Designing a minibinder against a glyoxalase family protein

The site on this glyoxalase family protein from Pararhodospirillum photometricum posed a mixed chemical problem. Aromatic and aliphatic side chains on its strands and helices lay close to arginines and glutamates. A binder had to cover the greasy surface without burying a charge or a backbone polar group that had no partner.

Target sequence: MPMDHGHFCWNELLTWDIDAAKAFYATLYGWTYDASGRDDGYWIAWNNGQPAAGLFQMTPERFAGVPAHWFAYIADQDVDASLARLVAQGGTVVRESFVVGDMRMAIVRDAGGAFFGLCQKLGDEA

Starting binder, 89 residues: GVEIDLDDVTLHNSPVVGPYVEIVVDPAKLGVDPATFDSGSPVTVEVEDDDGRIYTYEQRLYLNRNGDEAVISASDVPRVVSRVRVRIH

Predicted complex (target, then binder):
């Protein structure tokens, strides 16, 4: 998936009822689903042969009191460099840089307190 | 490591990773000179819950714009945090 720095690149649903959510979006938009392959309850939604979104089942141990919601990621060409700059600008690092597959990611807050994710595609510069 | 006063620790919820802690302290309490320390350098954070279980996190220490606050966060922490320690590498 192309990753233009500074543009939103991925969205995921965090939900308390993943089966109901999967049925809802299948009916409304024709989404189909594949498991992510990680056996952690993460699903990839597909629409017209392209990835549309992630879907994740929340559990009470981590998410008590959190309403079901969508969560957005912004593409970033160098996540680690951006984390230091973002803190200098009044942001917060929530989860440090980590790698899933070919993506480097981090979870952060902006200066106004909004949570979002950063995503960097690895391996495109080789 | 240096034990952190819990008044300098805030426990937050997050919409994606669950609870996380934010530590905001004077860099001098950690032996950090903001004139020479590279923001984003690694640290180890230890968090203890109310049952005495220790969780260890490899994080980074960031300096704010003015260099008067050291900021460290750790995600996927227990919902009750009784002690926090930070070790500079």
């Amino acid at each position: 998936m192309p990753m233009d720095h500074g543009h939103f690149c991925w969205n995921e649903l965090l939900t308390w009822d993943i089966d109901a959510a999967k049925a809802f979006y299948a009916t409304l938009y024709g989404w189909t689903y594949d498991a992510s392959g990680r056996d952690d309850g993460y699903w990839i939604a597909w629409n017209n042969g392209q990835p549309a979104a992630g879907l994740f089942q929340m559990t009470p141990e981590r998410f008590a009191g959190v309403p079901a919601h969508w969560f957005a990621y912004i593409a970033d060409q160098d996540v680690d460099a951006s984390l230091a700059r973002l803190v200098a600008q009044g942001g917060t690092v929530v989860r440090e840089s980590f790698v899933v597959g070919d993506m480097r990611m981090a979870i952060v807050r902006d200066a106004g307190g909004a949570f979002f994710g950063l995503c960097q595609k690895l391996g495109d510069e080789a | 490591g240096v034990e952190i006063d819990l008044d300098d620790v805030t426990l937050h919820n997050s919409p994606v990773v669950g609870p996380y802690v934010e530590i905001v302290v004077d860099p001098a309490k950690l032996g950090v000179d903001p004139a020479t320390f590279d923001s984003g350098s690694p640290v180890t954070v230890e968090v203890e819950d109310d049952d005495g279980r220790i969780y260890t996190y490899e994080q980074r220490l960031y300096l704010n714009r003015n260099g008067d606050e050291a900021v460290i966060s750790a995600s996927d922490v227990p919902r009750v945090v009784s002690r926090v320690r930070v070790r500079i590498h």

The structures and effects described here are a structural model's predictions, plausible but never checked by experiment.

In the starting design, a binder loop spanning S14 to V17 lay against target H69, F71, R95, I107 and F115. Binder Y20 and Y62 reached the target from strands, and binder D76 formed a salt bridge with target R62. Each candidate carried one or two swaps, which always name binder positions, and was compared with the parent, the best design up to that point.

1. The first candidate was P15F+R79E. Binder P15 had packed against target H69 and F115, with its backbone hydrogen-bonded to H69, while binder R79 only grazed target E61, R62 and A64. The candidate was predicted to bind far worse, and no reliable pose emerged. Losing proline's ring may have loosened the loop, or the new glutamate may have been repelled by target E61; the pairing left both possibilities open.

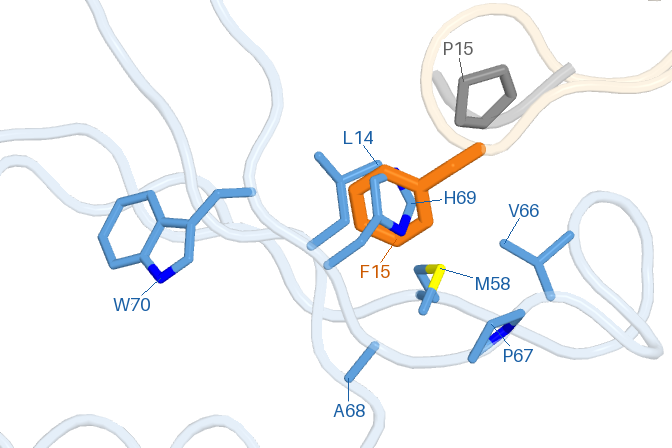
P15F laid onto the parent's pose near target V66, H69 and W70, with the old side chain gray, the new one orange and target residues blue. Dashes in these pictures mark polar contacts in a single prediction; the discussion ignores those that don't recur across predictions.

2. Next came Y62W+R79V. Binder Y62 had rested on target L83, A84, V87, V93 and E96 and hydrogen-bonded to E96, whereas binder R79 was peripheral. Predicted binding was worse, with no dependable placement on the target. Tryptophan is bulkier than tyrosine and lacks its hydroxyl, so it may have fitted poorly, though the second swap could also have contributed.

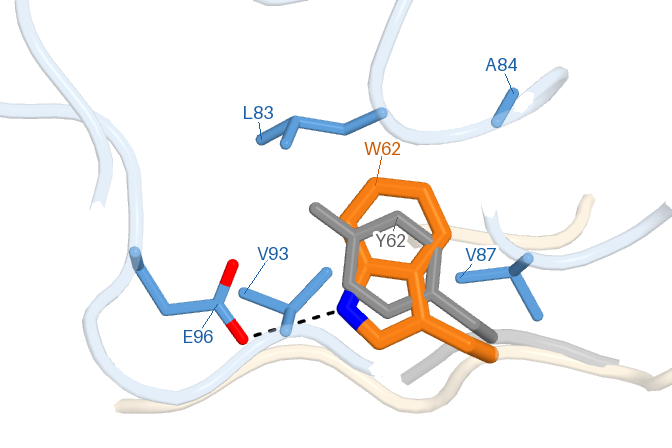
Y62W beside target L83, A84, V87, V93 and E96.

3. V16A+Y62L altered two separate patches: binder V16 had packed on target F71 and I107, and binder Y62 on the surface around target V87. This candidate was predicted to bind far worse and could not be positioned with confidence. Both swaps shortened a side chain, so lost hydrophobic coverage was a plausible cause.

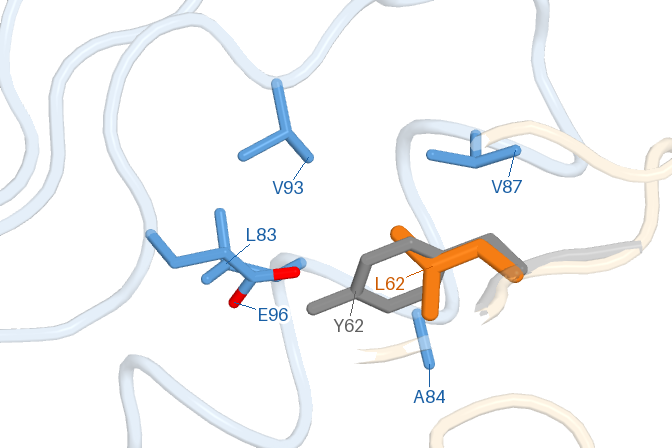
Y62L with target L83, V87, V93 and E96.

4. G18V changed a loop glycine that had only brushed target R62 and F63. On its own, the swap was predicted to make binding far worse, leaving the pose uncertain. Such slight contact did not explain the result. Glycine can adopt backbone angles that strain other residues, and the loop may have depended on that freedom.

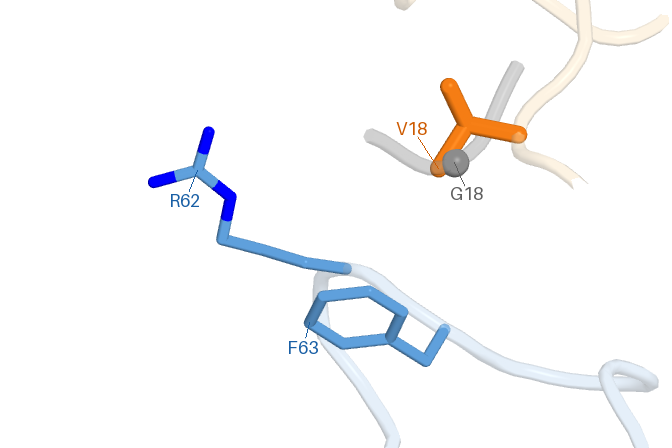
G18V next to target R62 and F63.

5. In V16F+Y62R, phenylalanine replaced the binder valine that lay on target F71 and I107, and arginine replaced the tyrosine that bonded to target E96. The model predicted far worse binding and settled on no clear arrangement. Arginine could in principle pair with that glutamate, but it would bring charge onto a largely nonpolar patch. The phenylalanine may also have been too large.

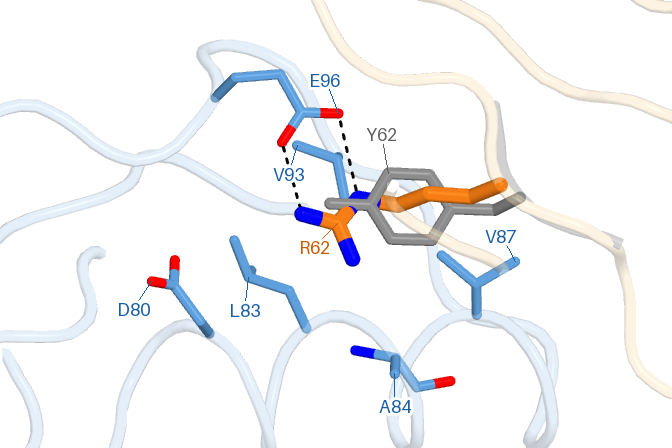
Y62R among target D80, L83, V87, V93 and E96.

6. G18D placed an acid at the glycine skirting target R62 and F63. It was predicted to bind far worse, without a trustworthy pose. The nearby target arginine evidently offered no rescue. Since a nonpolar and a charged replacement had each been costly alone, the likeliest inference was that this position needed glycine's flexibility or small size.

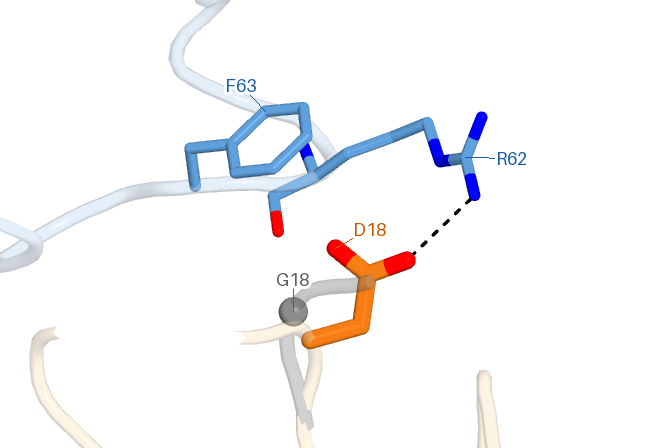
G18D alongside target R62 and F63.

7. The candidate R60M+S73P changed two strand residues. Binder R60 had leaned on target E96, and binder S73 had hydrogen-bonded to the backbone of target V93. The pair was predicted to bind worse. Binder M60 still packed on target E96 and gained a backbone hydrogen bond to it, while binder P73 touched target V93 and E96. However, the bond to V93 disappeared, as did the one from binder Y62 to E96. Proline has neither a hydroxyl nor a backbone NH, and the added packing probably failed to repay the lost polar contacts.

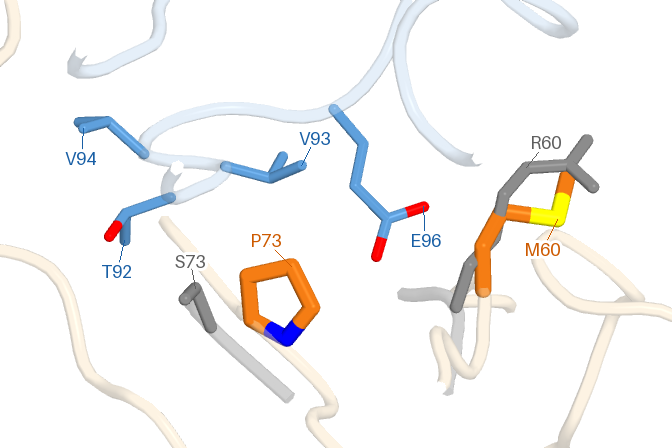
S73P and R60M with target T92, V93, V94 and E96.

8. V17F+S39A involved a binder valine that had packed against target R95 and I107 and a serine that scarcely reached target A84. Far worse binding was predicted, and the complex was poorly defined. A phenyl ring may have crowded the space beside the target arginine, although the serine swap was never tested separately.

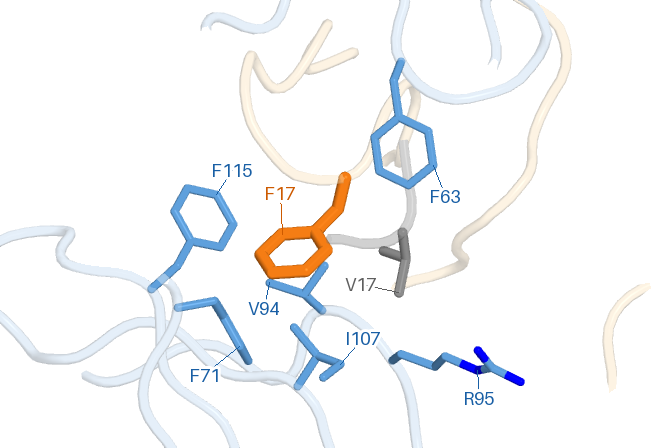
V17F near target F71, R95, I107 and F115.

9. V16T exchanged one methyl group for a hydroxyl in the residue lying on target F71 and I107. The candidate was predicted to bind about as well as the parent, which was retained. Binder T16 packed on target L14 and F71, and elsewhere binder R65 lost its hydrogen bond to the backbone of target A88. Threonine shares valine's branched shape. Together with the alanine and phenylalanine candidates, this suggested that size mattered more here than a fully nonpolar surface.

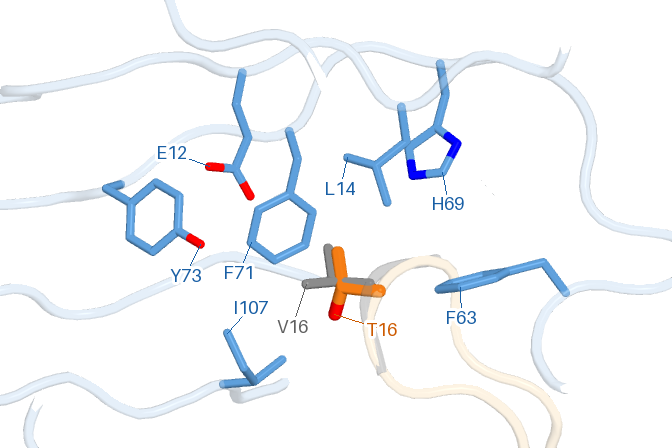
V16T with target L14, H69, F71 and I107.

10. P19W+Y62F replaced a binder proline in faint contact with target R62 and removed the hydroxyl from the tyrosine bonded to target E96. The prediction was for far worse binding, with no convincing pose. Phenylalanine could not supply that hydrogen bond, but a bulky tryptophan directly after binder G18 might equally have distorted the loop.

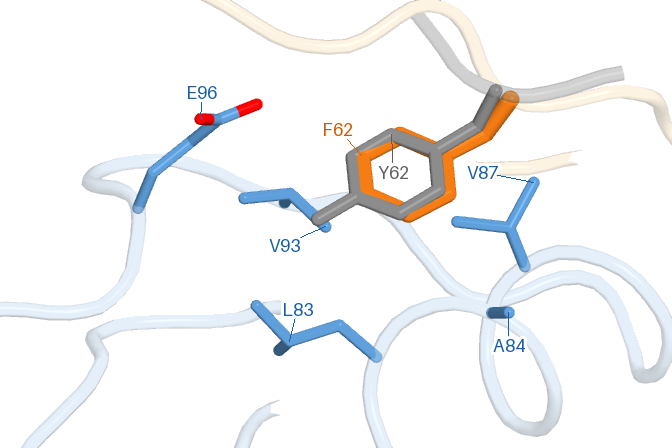
Y62F against target L83, V87, V93 and E96.

11. Y20K replaced the binder ring that had packed on target V94 and F115. This single swap was predicted to bind far worse, and the model could not place the binder reliably. Lysine probably covered those hydrophobic residues poorly, and its positive charge may have been unwelcome near target R109.

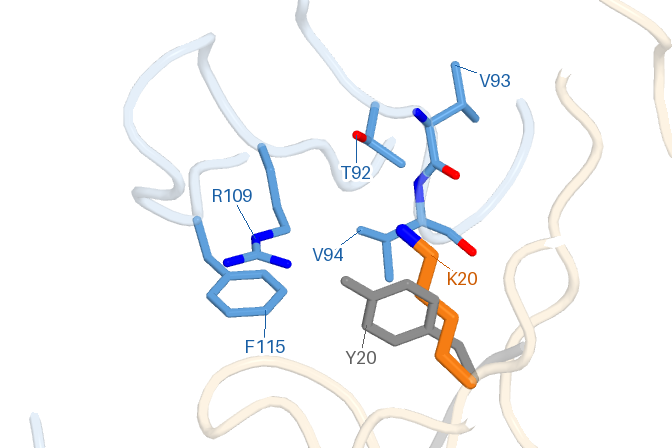
Y20K laid onto the parent's pose near target V94, R109 and F115.

12. P15V+R60Y changed the binder proline on target H69 and F115 and the binder arginine on target E96. Binding was predicted to be far worse, and the pose remained unresolved. Valine is close to proline in size but does not lock the backbone, so loop rigidity again seemed relevant. Removing the positive charge beside target E96 was another possible cause.

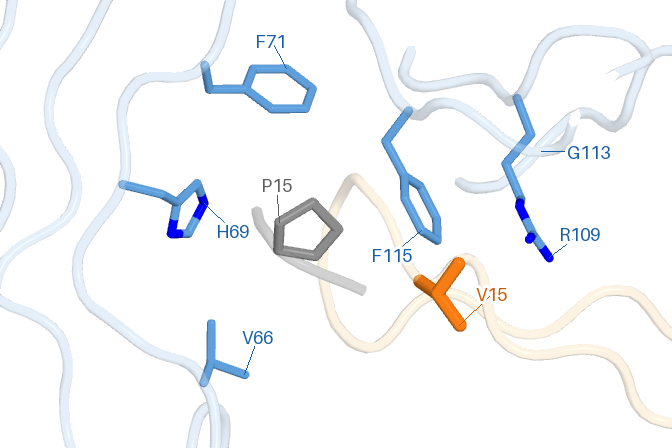
P15V laid onto the parent's pose near target H69, F71 and F115.

13. A74R+R79M altered two marginal contacts, binder A74 at target V94 and binder R79 at target E61, R62 and A64. The candidate was predicted to bind worse and yielded no firm pose. The old contacts offered little explanation, though every candidate lacking binder R79 had now fallen behind, always with a second swap present.

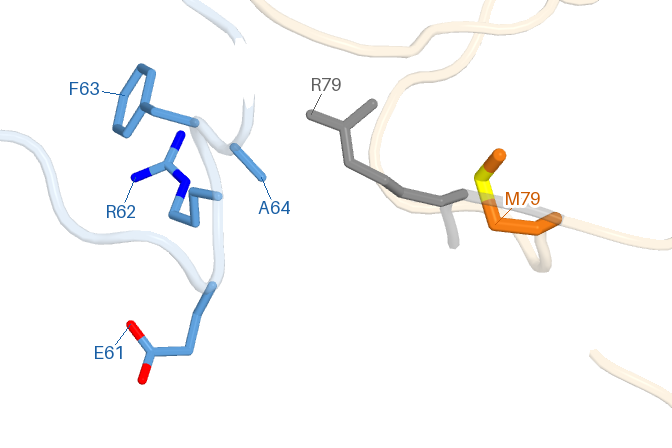
R79M beside target E61, R62, F63 and A64.

14. N13L changed a binder strand residue that had just skimmed target F115. The model expected it to bind far worse and found no credible placement. That light contact could not account for the loss. Asparagine often hydrogen-bonds to nearby backbone, so it may have helped shape the loop that followed.

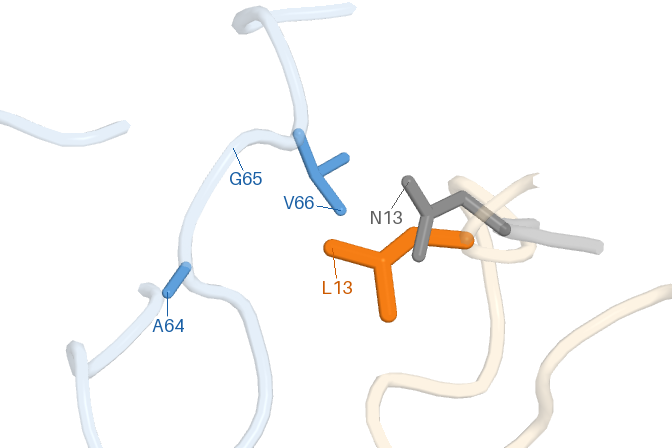
N13L near target A64, G65 and V66.

15. R60L+R65H replaced two binder arginines. R60 had lain on target E96, and R65 had hydrogen-bonded to target Q89 and the backbone of A88. Worse binding was predicted, with the binder's position in doubt. Leucine and the mostly neutral histidine removed positive charge and reach, either of which may have mattered.

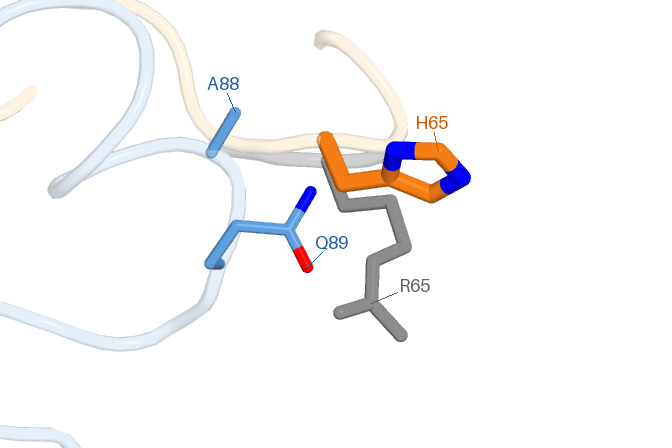
R65H next to target A88 and Q89.

16. V17D+R65K put an acid where valine had packed on target R95 and I107, and lysine where arginine had bonded to target A88 and Q89. This candidate was predicted to bind better and became the parent, carrying both swaps forward. Binder D17 formed a salt bridge with target R95 and a backbone hydrogen bond to target R62. Binder K65 merely packed on target A88, and binder S14 lost contact with target F115. A small acid plausibly suited this arginine-flanked spot better than valine or phenylalanine, though neither swap was tested alone.

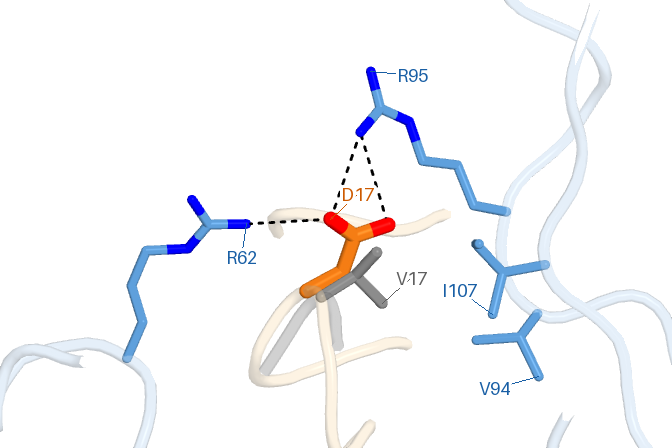
V17D with target R62, V94, R95 and I107.

17. V71H, made on the new parent, changed a binder strand residue that had no consistent contact with the target. It was predicted to bind better and was kept. Binder H71 packed against target V87, which binder Y62 also touched. The longer, flat side chain probably bridged a gap that valine could not, extending coverage of that helix.

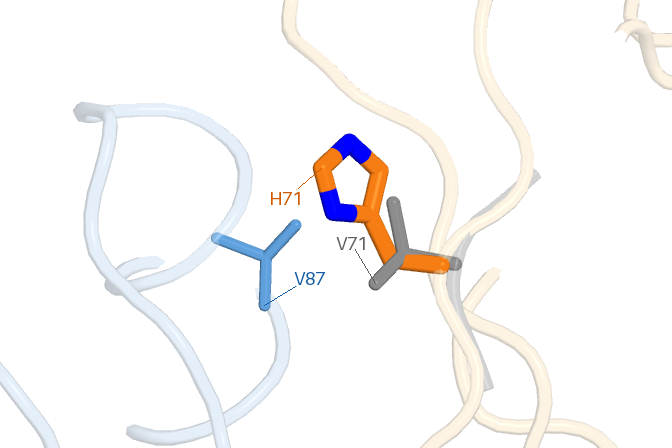
V71H beside target V87.

The best design overall was V17D+R65K+V71H. It was predicted to bind far better than the starting design, and its interface was modelled with confidence.

Final binder: GVEIDLDDVTLHNSPVDGPYVEIVVDPAKLGVDPATFDSGSPVTVEVEDDDGRIYTYEQRLYLNKNGDEAHISASDVPRVVSRVRVRIH

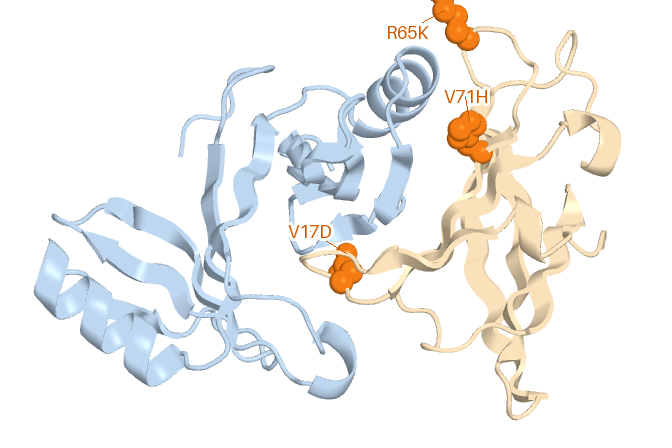
The whole final complex, with the target pale blue, the binder pale orange and the side chains that differ from the start as orange spheres.

For this target, the predictions favored a compact loop and two tyrosines over the hydrophobic surface. Binder P15 lay on target H69, F71 and F115, and binder V16, where threonine was tolerated, lay on target L14, F71 and I107. Binder Y20 covered target V94 and F115. Binder Y62 spanned the patch around target V87 while hydrogen-bonding to E96, with the ring of binder H71 extending the coverage.

Around that core, the predictions favored complementary polar groups. Binder D17 and D76 paired with target R95 and R62, respectively, and binder R60 with target E96. Binder S73 bonded to the backbone of target V93, and binder R79 to that of target E61 and R62. Binder K65 made no steady contact in the final model.

The clearest swaps to avoid were valine or aspartate at binder G18, leucine at N13 and lysine at Y20. Evidence from paired swaps also argued, less firmly, against replacing binder P15, R60, Y62 or R79, and against bulky rings at 16 and 17 or proline at 73. The predictions favored preserving the loop's shape and the aromatic packing, matching the target's nearby charges, and adding contact at the rim.